Shaping a nanobody against a Legionella STAS-like protein

A helical glutamate stood out on the target, a STAS-like domain-containing protein from Legionella. In the starting model it made hydrogen bonds to the backbone of the nanobody's second binding loop, CDR2, whose side chains gathered around it.

Target sequence: MTSFKINLKDMIASEPSRASAVNIRKEILNLLKVYDTVQLDLKNVNFTPSVADEIIGVLATELGAVIFKQKIHLINVSESQKALMSHVVARRLINSEKSFHKL

Starting nanobody: QVQLVESGGGLVQAGGTLKLSCAASGSISSFYSMAWYRQAPGKQRELVASIFAAGLTKYADSVKGRFTISKDNAENTLYLRMNSLKPEDTAVYYCKASVPRYGEPEDYWGQGTQVTVSS

Folding the sequences together gives this model.
């Protein structure tokens, strides 16, 4: 029902690090304590793969595939960002599934 | 409506320290973010530092290592501690609050406080 929009460029430094990405993920999780969904606006954001993984990939792992899809909405996603986001989410969820199906 | 009142500006020699305060009329623990901006004569207003609800901070490159943003939720006050001040830090400093509303935050601004750094 309730949604909150984050302009992700406002949180990302000019030289983002994995450590700064962890803190951004904490802000997103804090908002999910109050709002049903969070919209992440990716306009004008340059991701390295490591930063994208730490913000979005790890978030998908922590929430799980169903909750992540329900609560996290990426908007204003460029074609290059779409490929990167799909990759980090899919990789994290595939690795999580492999651990679940350990034989 | 949120009212923001800055204080603590003044004249200081280069290398000096100032602490700015911004008193808010509402509970800042519920704000999405707060920030300090500054505007020097003939220049555009620029971001100095931001602080977000869960403690994420962001600084302009020109002030990193010299300035520290903080807040006190009990006092509903935002702070900027400015160390190693330079003449180029001379500006009017403005407090900004981004308050959650239906889907997007609303922004509120203070009237500003003058900081003058002499060489």
């Amino acid at each position: 029902m309730t949604s909150f929009k984050i302009n992700l460029k406002d949180m990302i430094a000019s030289e983002p690090s994995r450590a700064s990405a962890v803190n951004i993920r904490k802000e997103i999780l804090n908002l999910l304590k109050v709002y049903d969904t969070v919209q992440l606006d990716l306009k004008n954001v340059n991701f390295t793969p490591s930063v994208a993984d730490e913000i979005i990939g790890v978030l998908a792992t922590e929430l799980g595939a169903v909750i992540f899809k329900q609560k996290i909405h990426l908007i204003n996603v460029s074609e290059s960002q779409k490929a990167l986001m799909s990759h980090v989410v899919a990789r994290r969820l595939i690795n999580s599934e492999k651990s679940f199906h350990k034989l | 409506q949120v009212q923001l009142v800055e204080s603590g500006g003044g004249l200081v020699q280069a290398g000096g320290t100032l602490k700015l305060s911004c008193a808010a009329s509402g509970s800042i623990s519920s704000f999405y973010s707060m920030a300090w901006y500054r505007q020097a004569p003939g220049k555009q207003r620029e971001l100095v530092a931001s602080i977000f609800a869960a403690g994420l901070t962001k600084y302009a490159d020109s002030v990193k290592g010299r300035f520290t943003i903080s807040k006190d939720n009990a006092e509903n006050t935002l702070y900027l501690r400015m160390n190693s001040l330079k003449p180029e830090d001379t500006a009017v400093y403005y407090c900004k609050a981004s308050v959650p509303r239906y889907g997007e935050p609303e922004d509120y601004w203070g009237q500003g406080t003058q900081v003058t750094v002499s060489s």

All structures and binding effects here were computed, and only experiments could confirm them. Residues are numbered sequentially along each chain, without an antibody scheme, making that glutamate E27. Each mutant was built on the best design so far, the baseline, and compared with it.

Swapping A to H at position 54 and P to D at position 105 gave a far weaker predicted binder. The binder's A54 had rested against target E27 and N30, and its P105 against target F4. The mutant had no reliable pose, leaving the responsible change unclear.

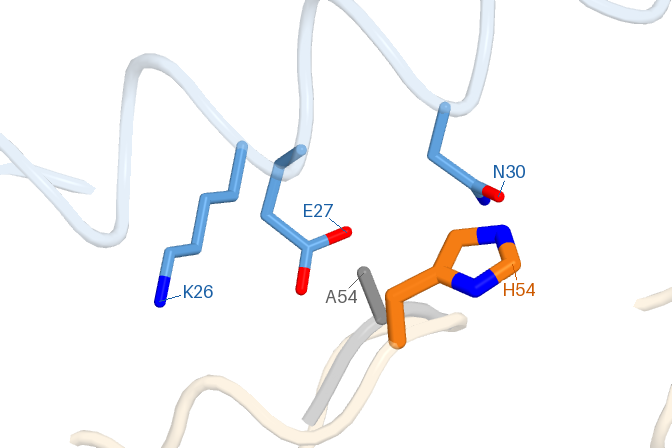
A to H at position 54, overlaid on the baseline pose, with the old side chain gray, the new one orange and target K26, E27 and N30 blue. The close-ups each come from a single predicted structure, whose polar contacts are dashed; a bond that most other predictions lack is treated as absent in the text.

Substituting Y to H at position 32 and F to S at position 52 sharply reduced predicted affinity. Y32, in CDR1, had covered target F4, M11 and L31, while binder F52 met target M11 and E27. No convincing complex formed, perhaps because smaller, polar residues suited this largely greasy patch poorly.

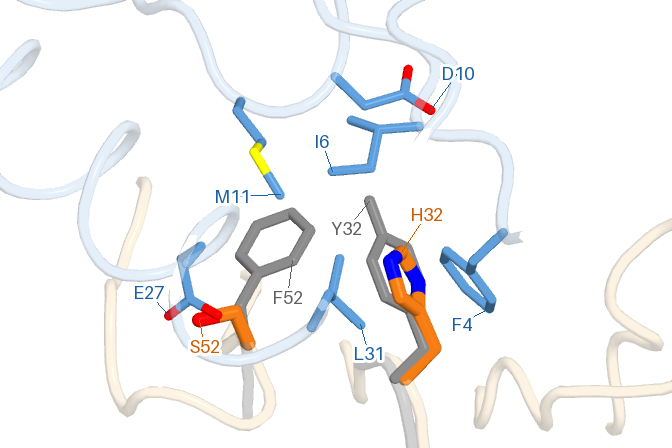
Y to H at position 32 and F to S at position 52, overlaid near target F4, M11, E27 and L31.

With Y to F at position 32 and A to N at position 54, modelled engagement faded badly. One change removed a hydroxyl beside the target's greasy patch, and the other put an amide near target E27 and N30. Their effects could not be separated, and the pose was uncertain.

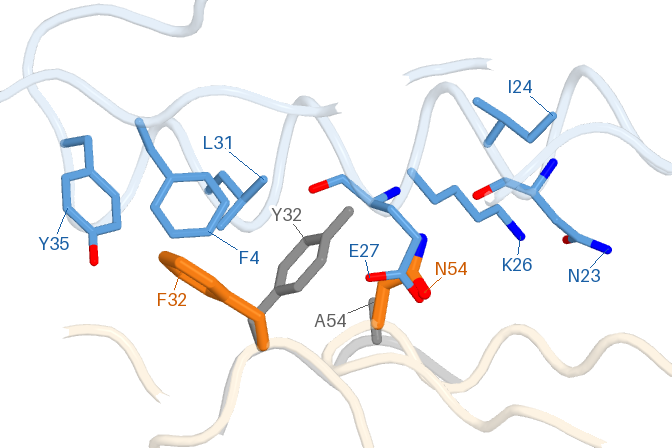
Y to F at position 32 and A to N at position 54, overlaid near target F4, E27 and L31.

Changing only Y to H at position 32 left the binder much weaker in the prediction, with no dependable pose. Histidine's smaller, more polar ring probably could not replace tyrosine against target F4, M11 and L31.

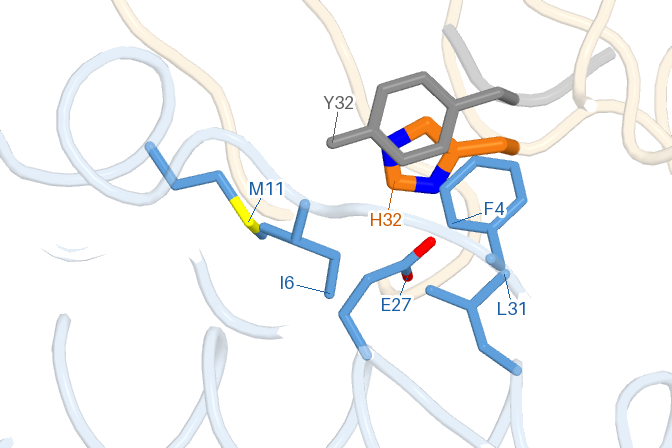
Y to H at position 32, near target F4, I6, M11 and L31.

The pairing of L to A at position 56 and Y to D at position 102 enhanced predicted affinity, and became the baseline. Alanine gave up leucine's contacts with target M11 and I24 but kept N23 and E27, including the backbone hydrogen bond. Position 102, in CDR3, had no lasting contact in either form, so the contacts did not explain the gain.

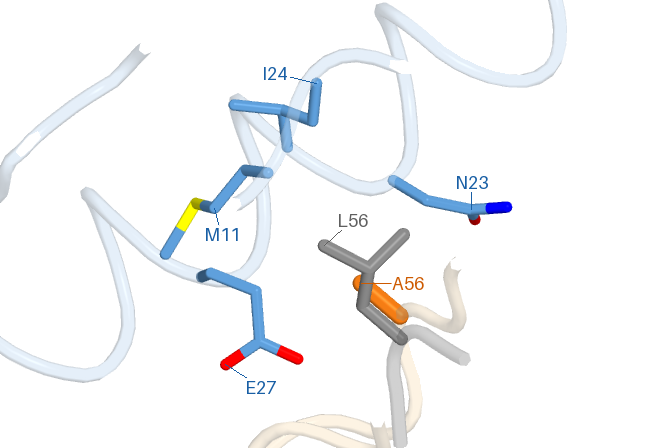
L to A at position 56, near target M11, N23, I24 and E27.

With Y to F at position 32, F to Y at position 52, A to L at position 54 and P to A at position 105, computed engagement intensified. F32 lay against target F4, I6 and L31. Y52 kept the old ring's contacts and added a hydrogen bond to the target's D10 backbone, presumably through its hydroxyl, and binder K58 regained a bond there. L54 reached target K26 as well as E27 and N30, while A105 stayed on target F4. All four changes were carried forward, though none could be credited alone.

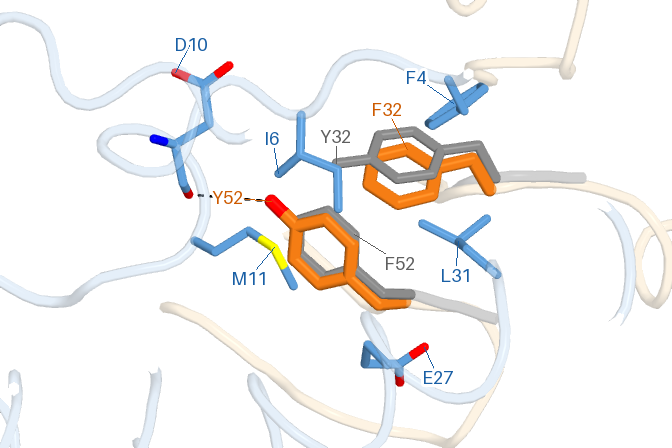
Y to F at position 32 and F to Y at position 52, near target F4, I6, D10, M11 and L31.

Swapping L to N at position 54 and A to L at position 56 produced a far weaker predicted binder that could not be placed reliably. Asparagine may have lost leucine's packing along the target helix, or the bulk restored near target N23 may no longer have fitted.

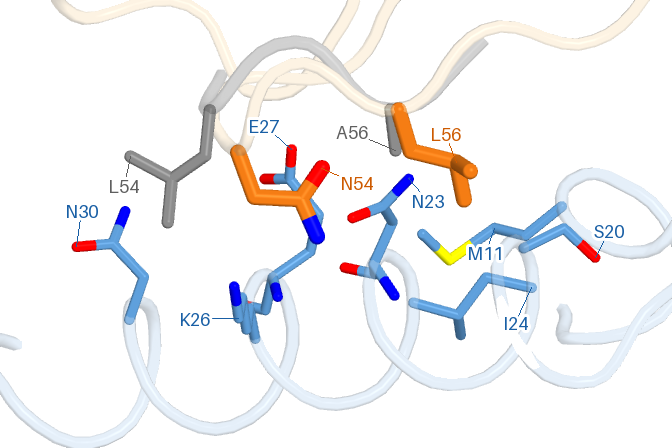
L to N at position 54 and A to L at position 56, overlaid near target N23, K26, E27 and N30.

The lone substitution of L to G at position 54 greatly reduced computed affinity and left no settled pose. Glycine offered no side chain to target K26, E27 and N30, and its flexibility may also have loosened the loop.

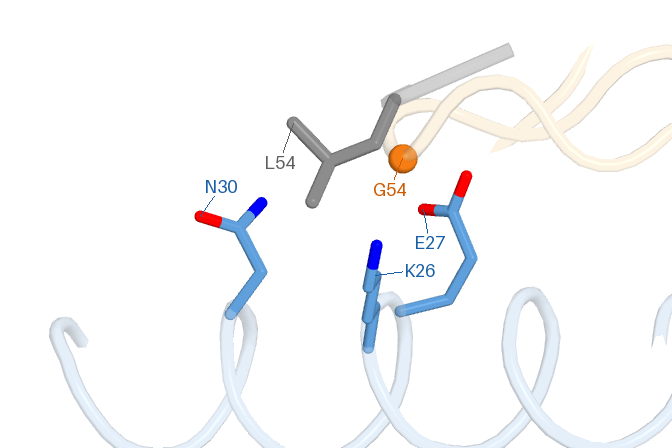
L to G at position 54, overlaid near target K26, E27 and N30.

For S to G at position 98, engagement was predicted to intensify, and this mutant became the baseline. Neither residue touched the target consistently. Glycine might have let CDR3 settle differently, but the contacts offered no explanation.

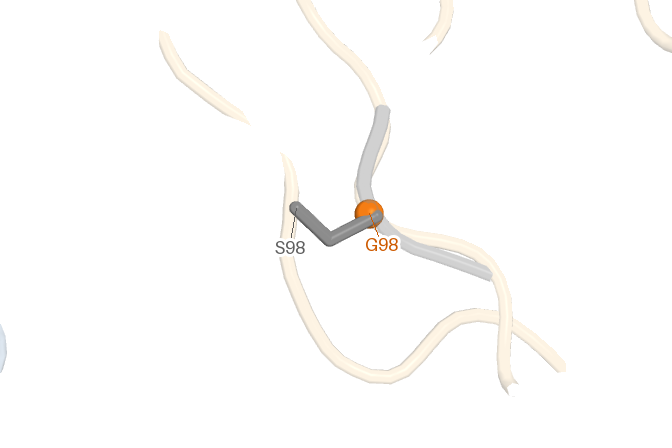
S to G at position 98, with no target residue close enough to draw.

After A to V at position 105, the binder ended up weaker in the model. Alanine by now only grazed target F4, whereas valine pressed against it. The extra contact did not pay, possibly because a branched side chain strained the loop.

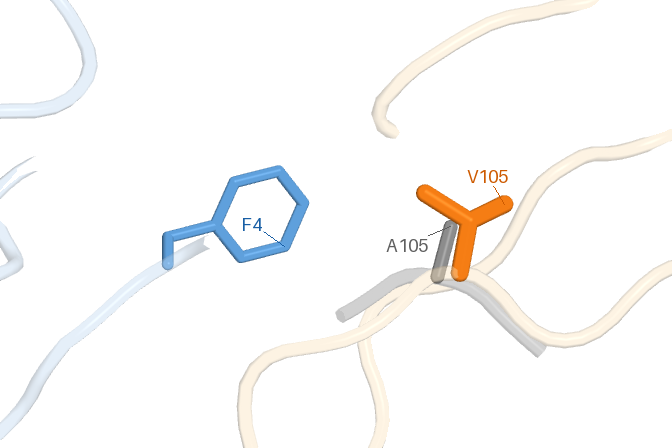
A to V at position 105, beside target F4.

Together, F to Y at position 32, Y to F at position 52, A to G at position 53 and K to D at position 58 cut predicted affinity steeply. Positions 32 and 53 kept their contacts, but F52 lacked the bond to target D10. Binder K58 had hydrogen bonded to the backbone of target K9, D10 and I12, whereas aspartate merely touched A13. Lysine can donate hydrogen bonds to carbonyls and aspartate cannot, making this a plausible contributor.

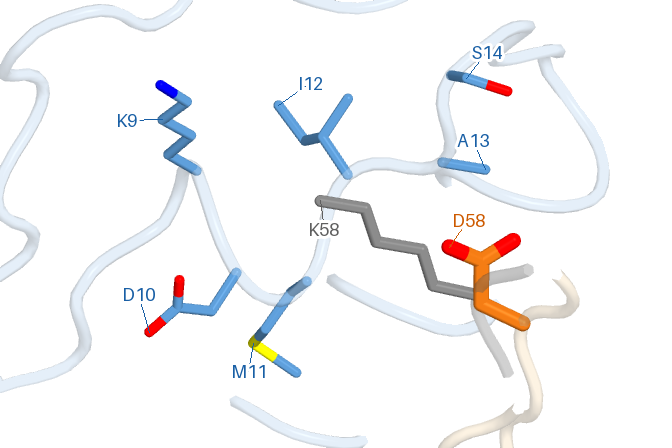
K to D at position 58, beside target K9 through S14.

With F to L at position 32, A to L at position 53, A to R at position 56 and G to P at position 103, modelled engagement fell away steeply, leaving no credible pose. Binder G103 had made a backbone-to-backbone hydrogen bond with target K5, which proline could have disrupted. Crowding around target E27 and the lost aromatic ring were also suspects.

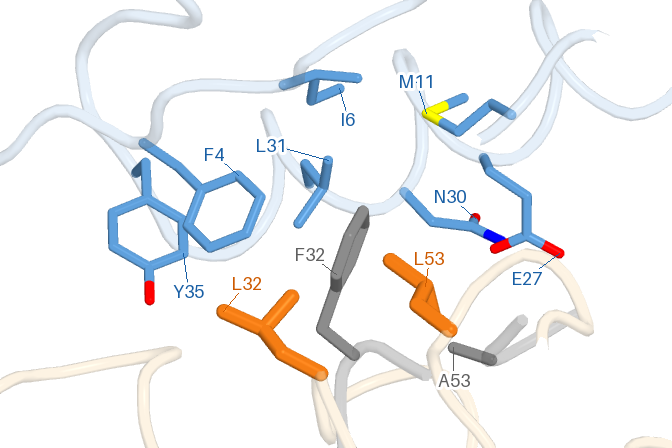
F to L at position 32 and A to L at position 53, near target F4, I6, E27 and L31.

Swapping F to Y at position 32, Y to L at position 52, A to Y at position 53 and L to Q at position 54 made expected binding far weaker. The pose was unresolved, but leucine had no hydroxyl for target D10, and a ring at 53 may have crowded target E27.

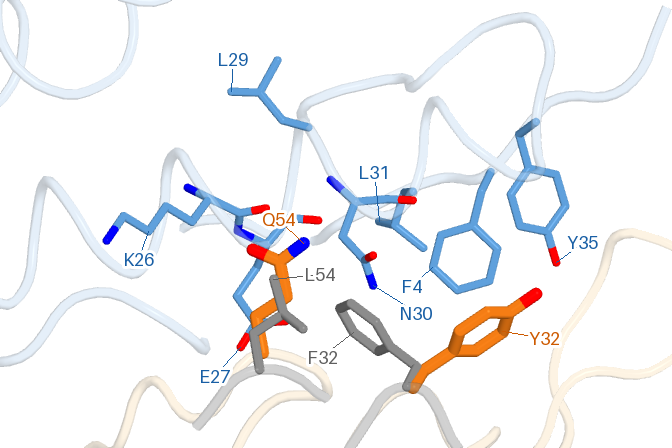
F to Y at position 32 and L to Q at position 54, overlaid near target F4, K26, E27 and L31.

Substituting Y to F at position 52 and G to D at position 55 was roughly neutral for predicted affinity, and the baseline stayed. D55 kept the backbone bond to target E27. Binder positions 52 and 58 both lost their bonds to target D10, suggesting that these were dispensable or that aspartate compensated.

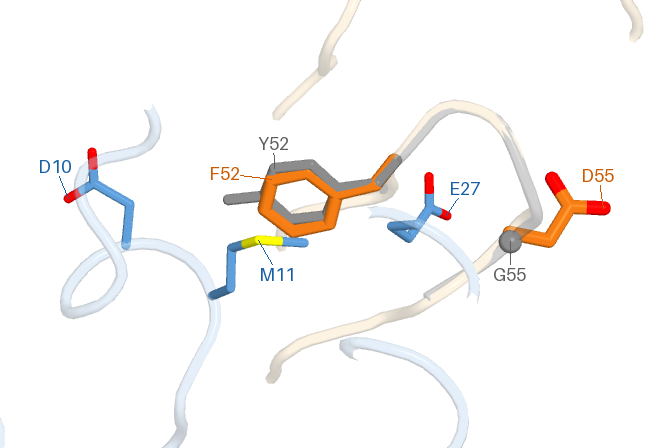
Y to F at position 52 and G to D at position 55, near target D10, M11 and E27.

With G to P at position 55 and G to S at position 103, computed engagement faded markedly and no clear pose emerged. The glycines had bonded through their backbones to target E27 and K5, respectively. Proline lacks a backbone amide hydrogen, and serine may have disfavored the shape CDR3 needed.

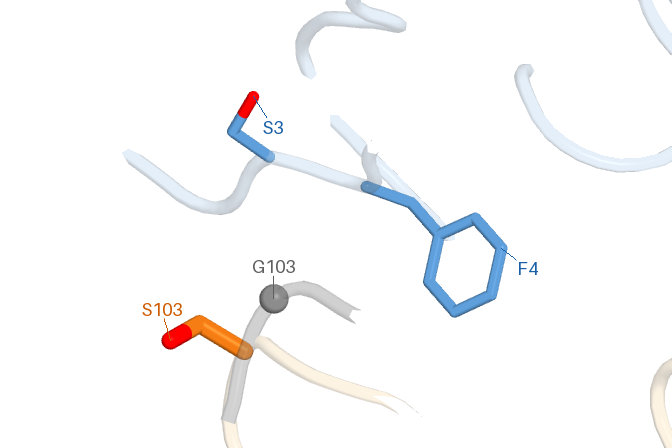
G to S at position 103, overlaid near target S3 and F4.

Changing L to F at position 54 and G to R at position 103 yielded a much weaker predicted binder of uncertain placement. A rigid ring may have fitted the target helix poorly, or arginine may have disturbed the pairing with target K5.

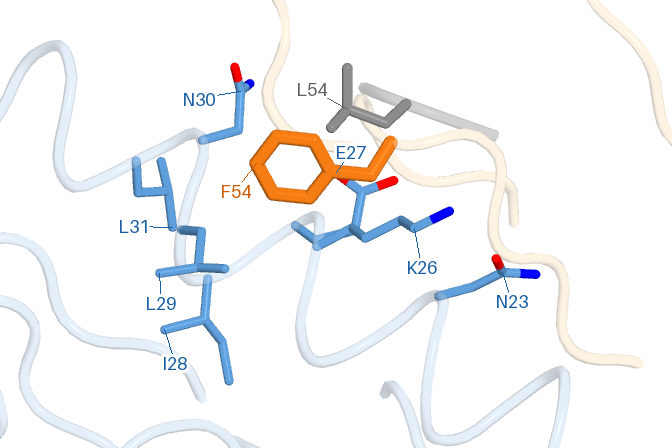
L to F at position 54, overlaid near target K26, E27 and N30.

Combining F to Y at position 32, Y to F at position 52, L to N at position 54 and A to L at position 56 greatly reduced modelled affinity, with no trustworthy pose. Three changes restored starting residues. The other, asparagine facing the target helix, had accompanied large losses before, though it was never tested alone.

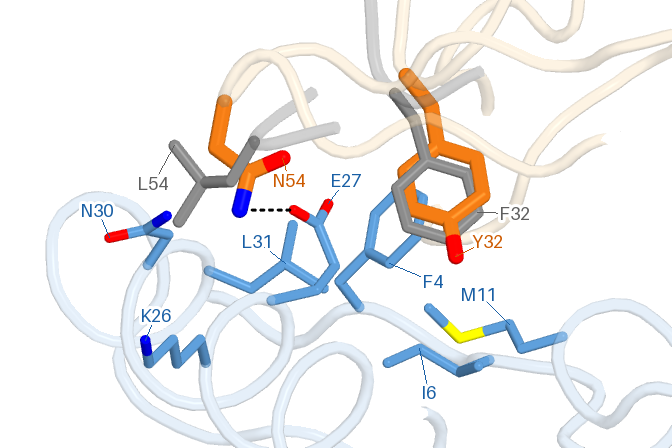
F to Y at position 32 and L to N at position 54, near target F4, E27, N30 and L31.

With L to G at position 54 and G to V at position 55, predicted engagement dropped heavily and the pose was undefined. Glycine at 54 had already been costly alone, so any effect of valine beside target E27 remained unknown.

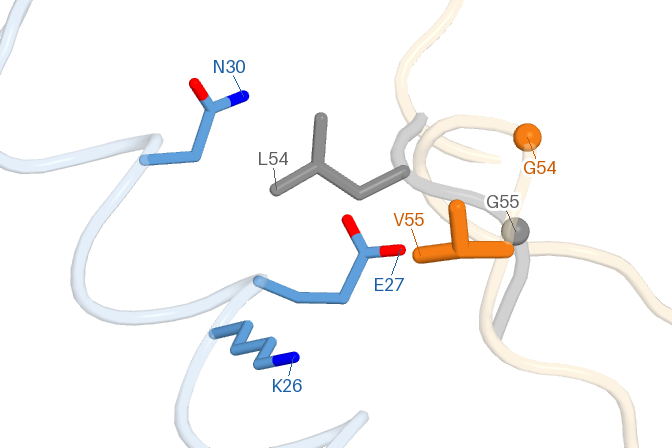
L to G at position 54 and G to V at position 55, overlaid near target K26, E27 and N30.

The best design overall carried F32, Y52, L54, A56, G98, D102 and A105, and was predicted to bind far better than the start, with a confidently modelled interface.

Final nanobody: QVQLVESGGGLVQAGGTLKLSCAASGSISSFFSMAWYRQAPGKQRELVASIYALGATKYADSVKGRFTISKDNAENTLYLRMNSLKPEDTAVYYCKAGVPRDGEAEDYWGQGTQVTVSS

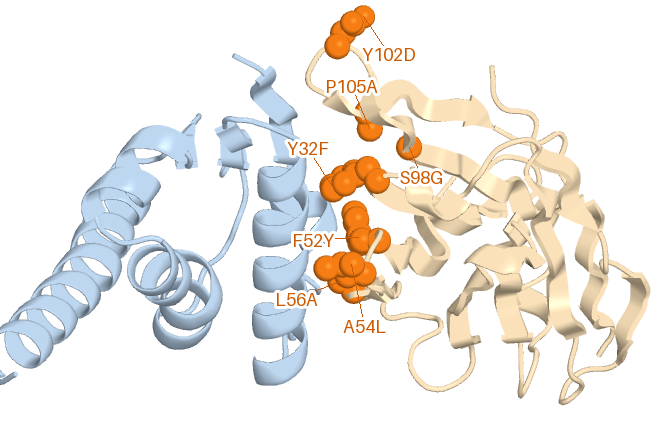
The final complex, with the target pale blue, the binder pale orange and side chains that differ from the start as orange spheres.

The predictions favored a binder whose backbone at positions 53 to 56 cradled target E27, with leucine at 54 along the helix and small residues at 53 and 56. They favored phenylalanine at 32 against target F4, I6 and L31, tyrosine or phenylalanine at 52 over target M11, and lysine at 58 facing the target's backbone. In CDR3, P100 rested on target F4 and G103 paired with target K5, while glycine at 98 helped without steady contact.

The clearest things to avoid were histidine at 32, glycine at 54 and, less severely, valine at 105. Mutants with several changes also cautioned against asparagine at 54, proline at 55, aspartate at 58 and replacing the glycine at 103.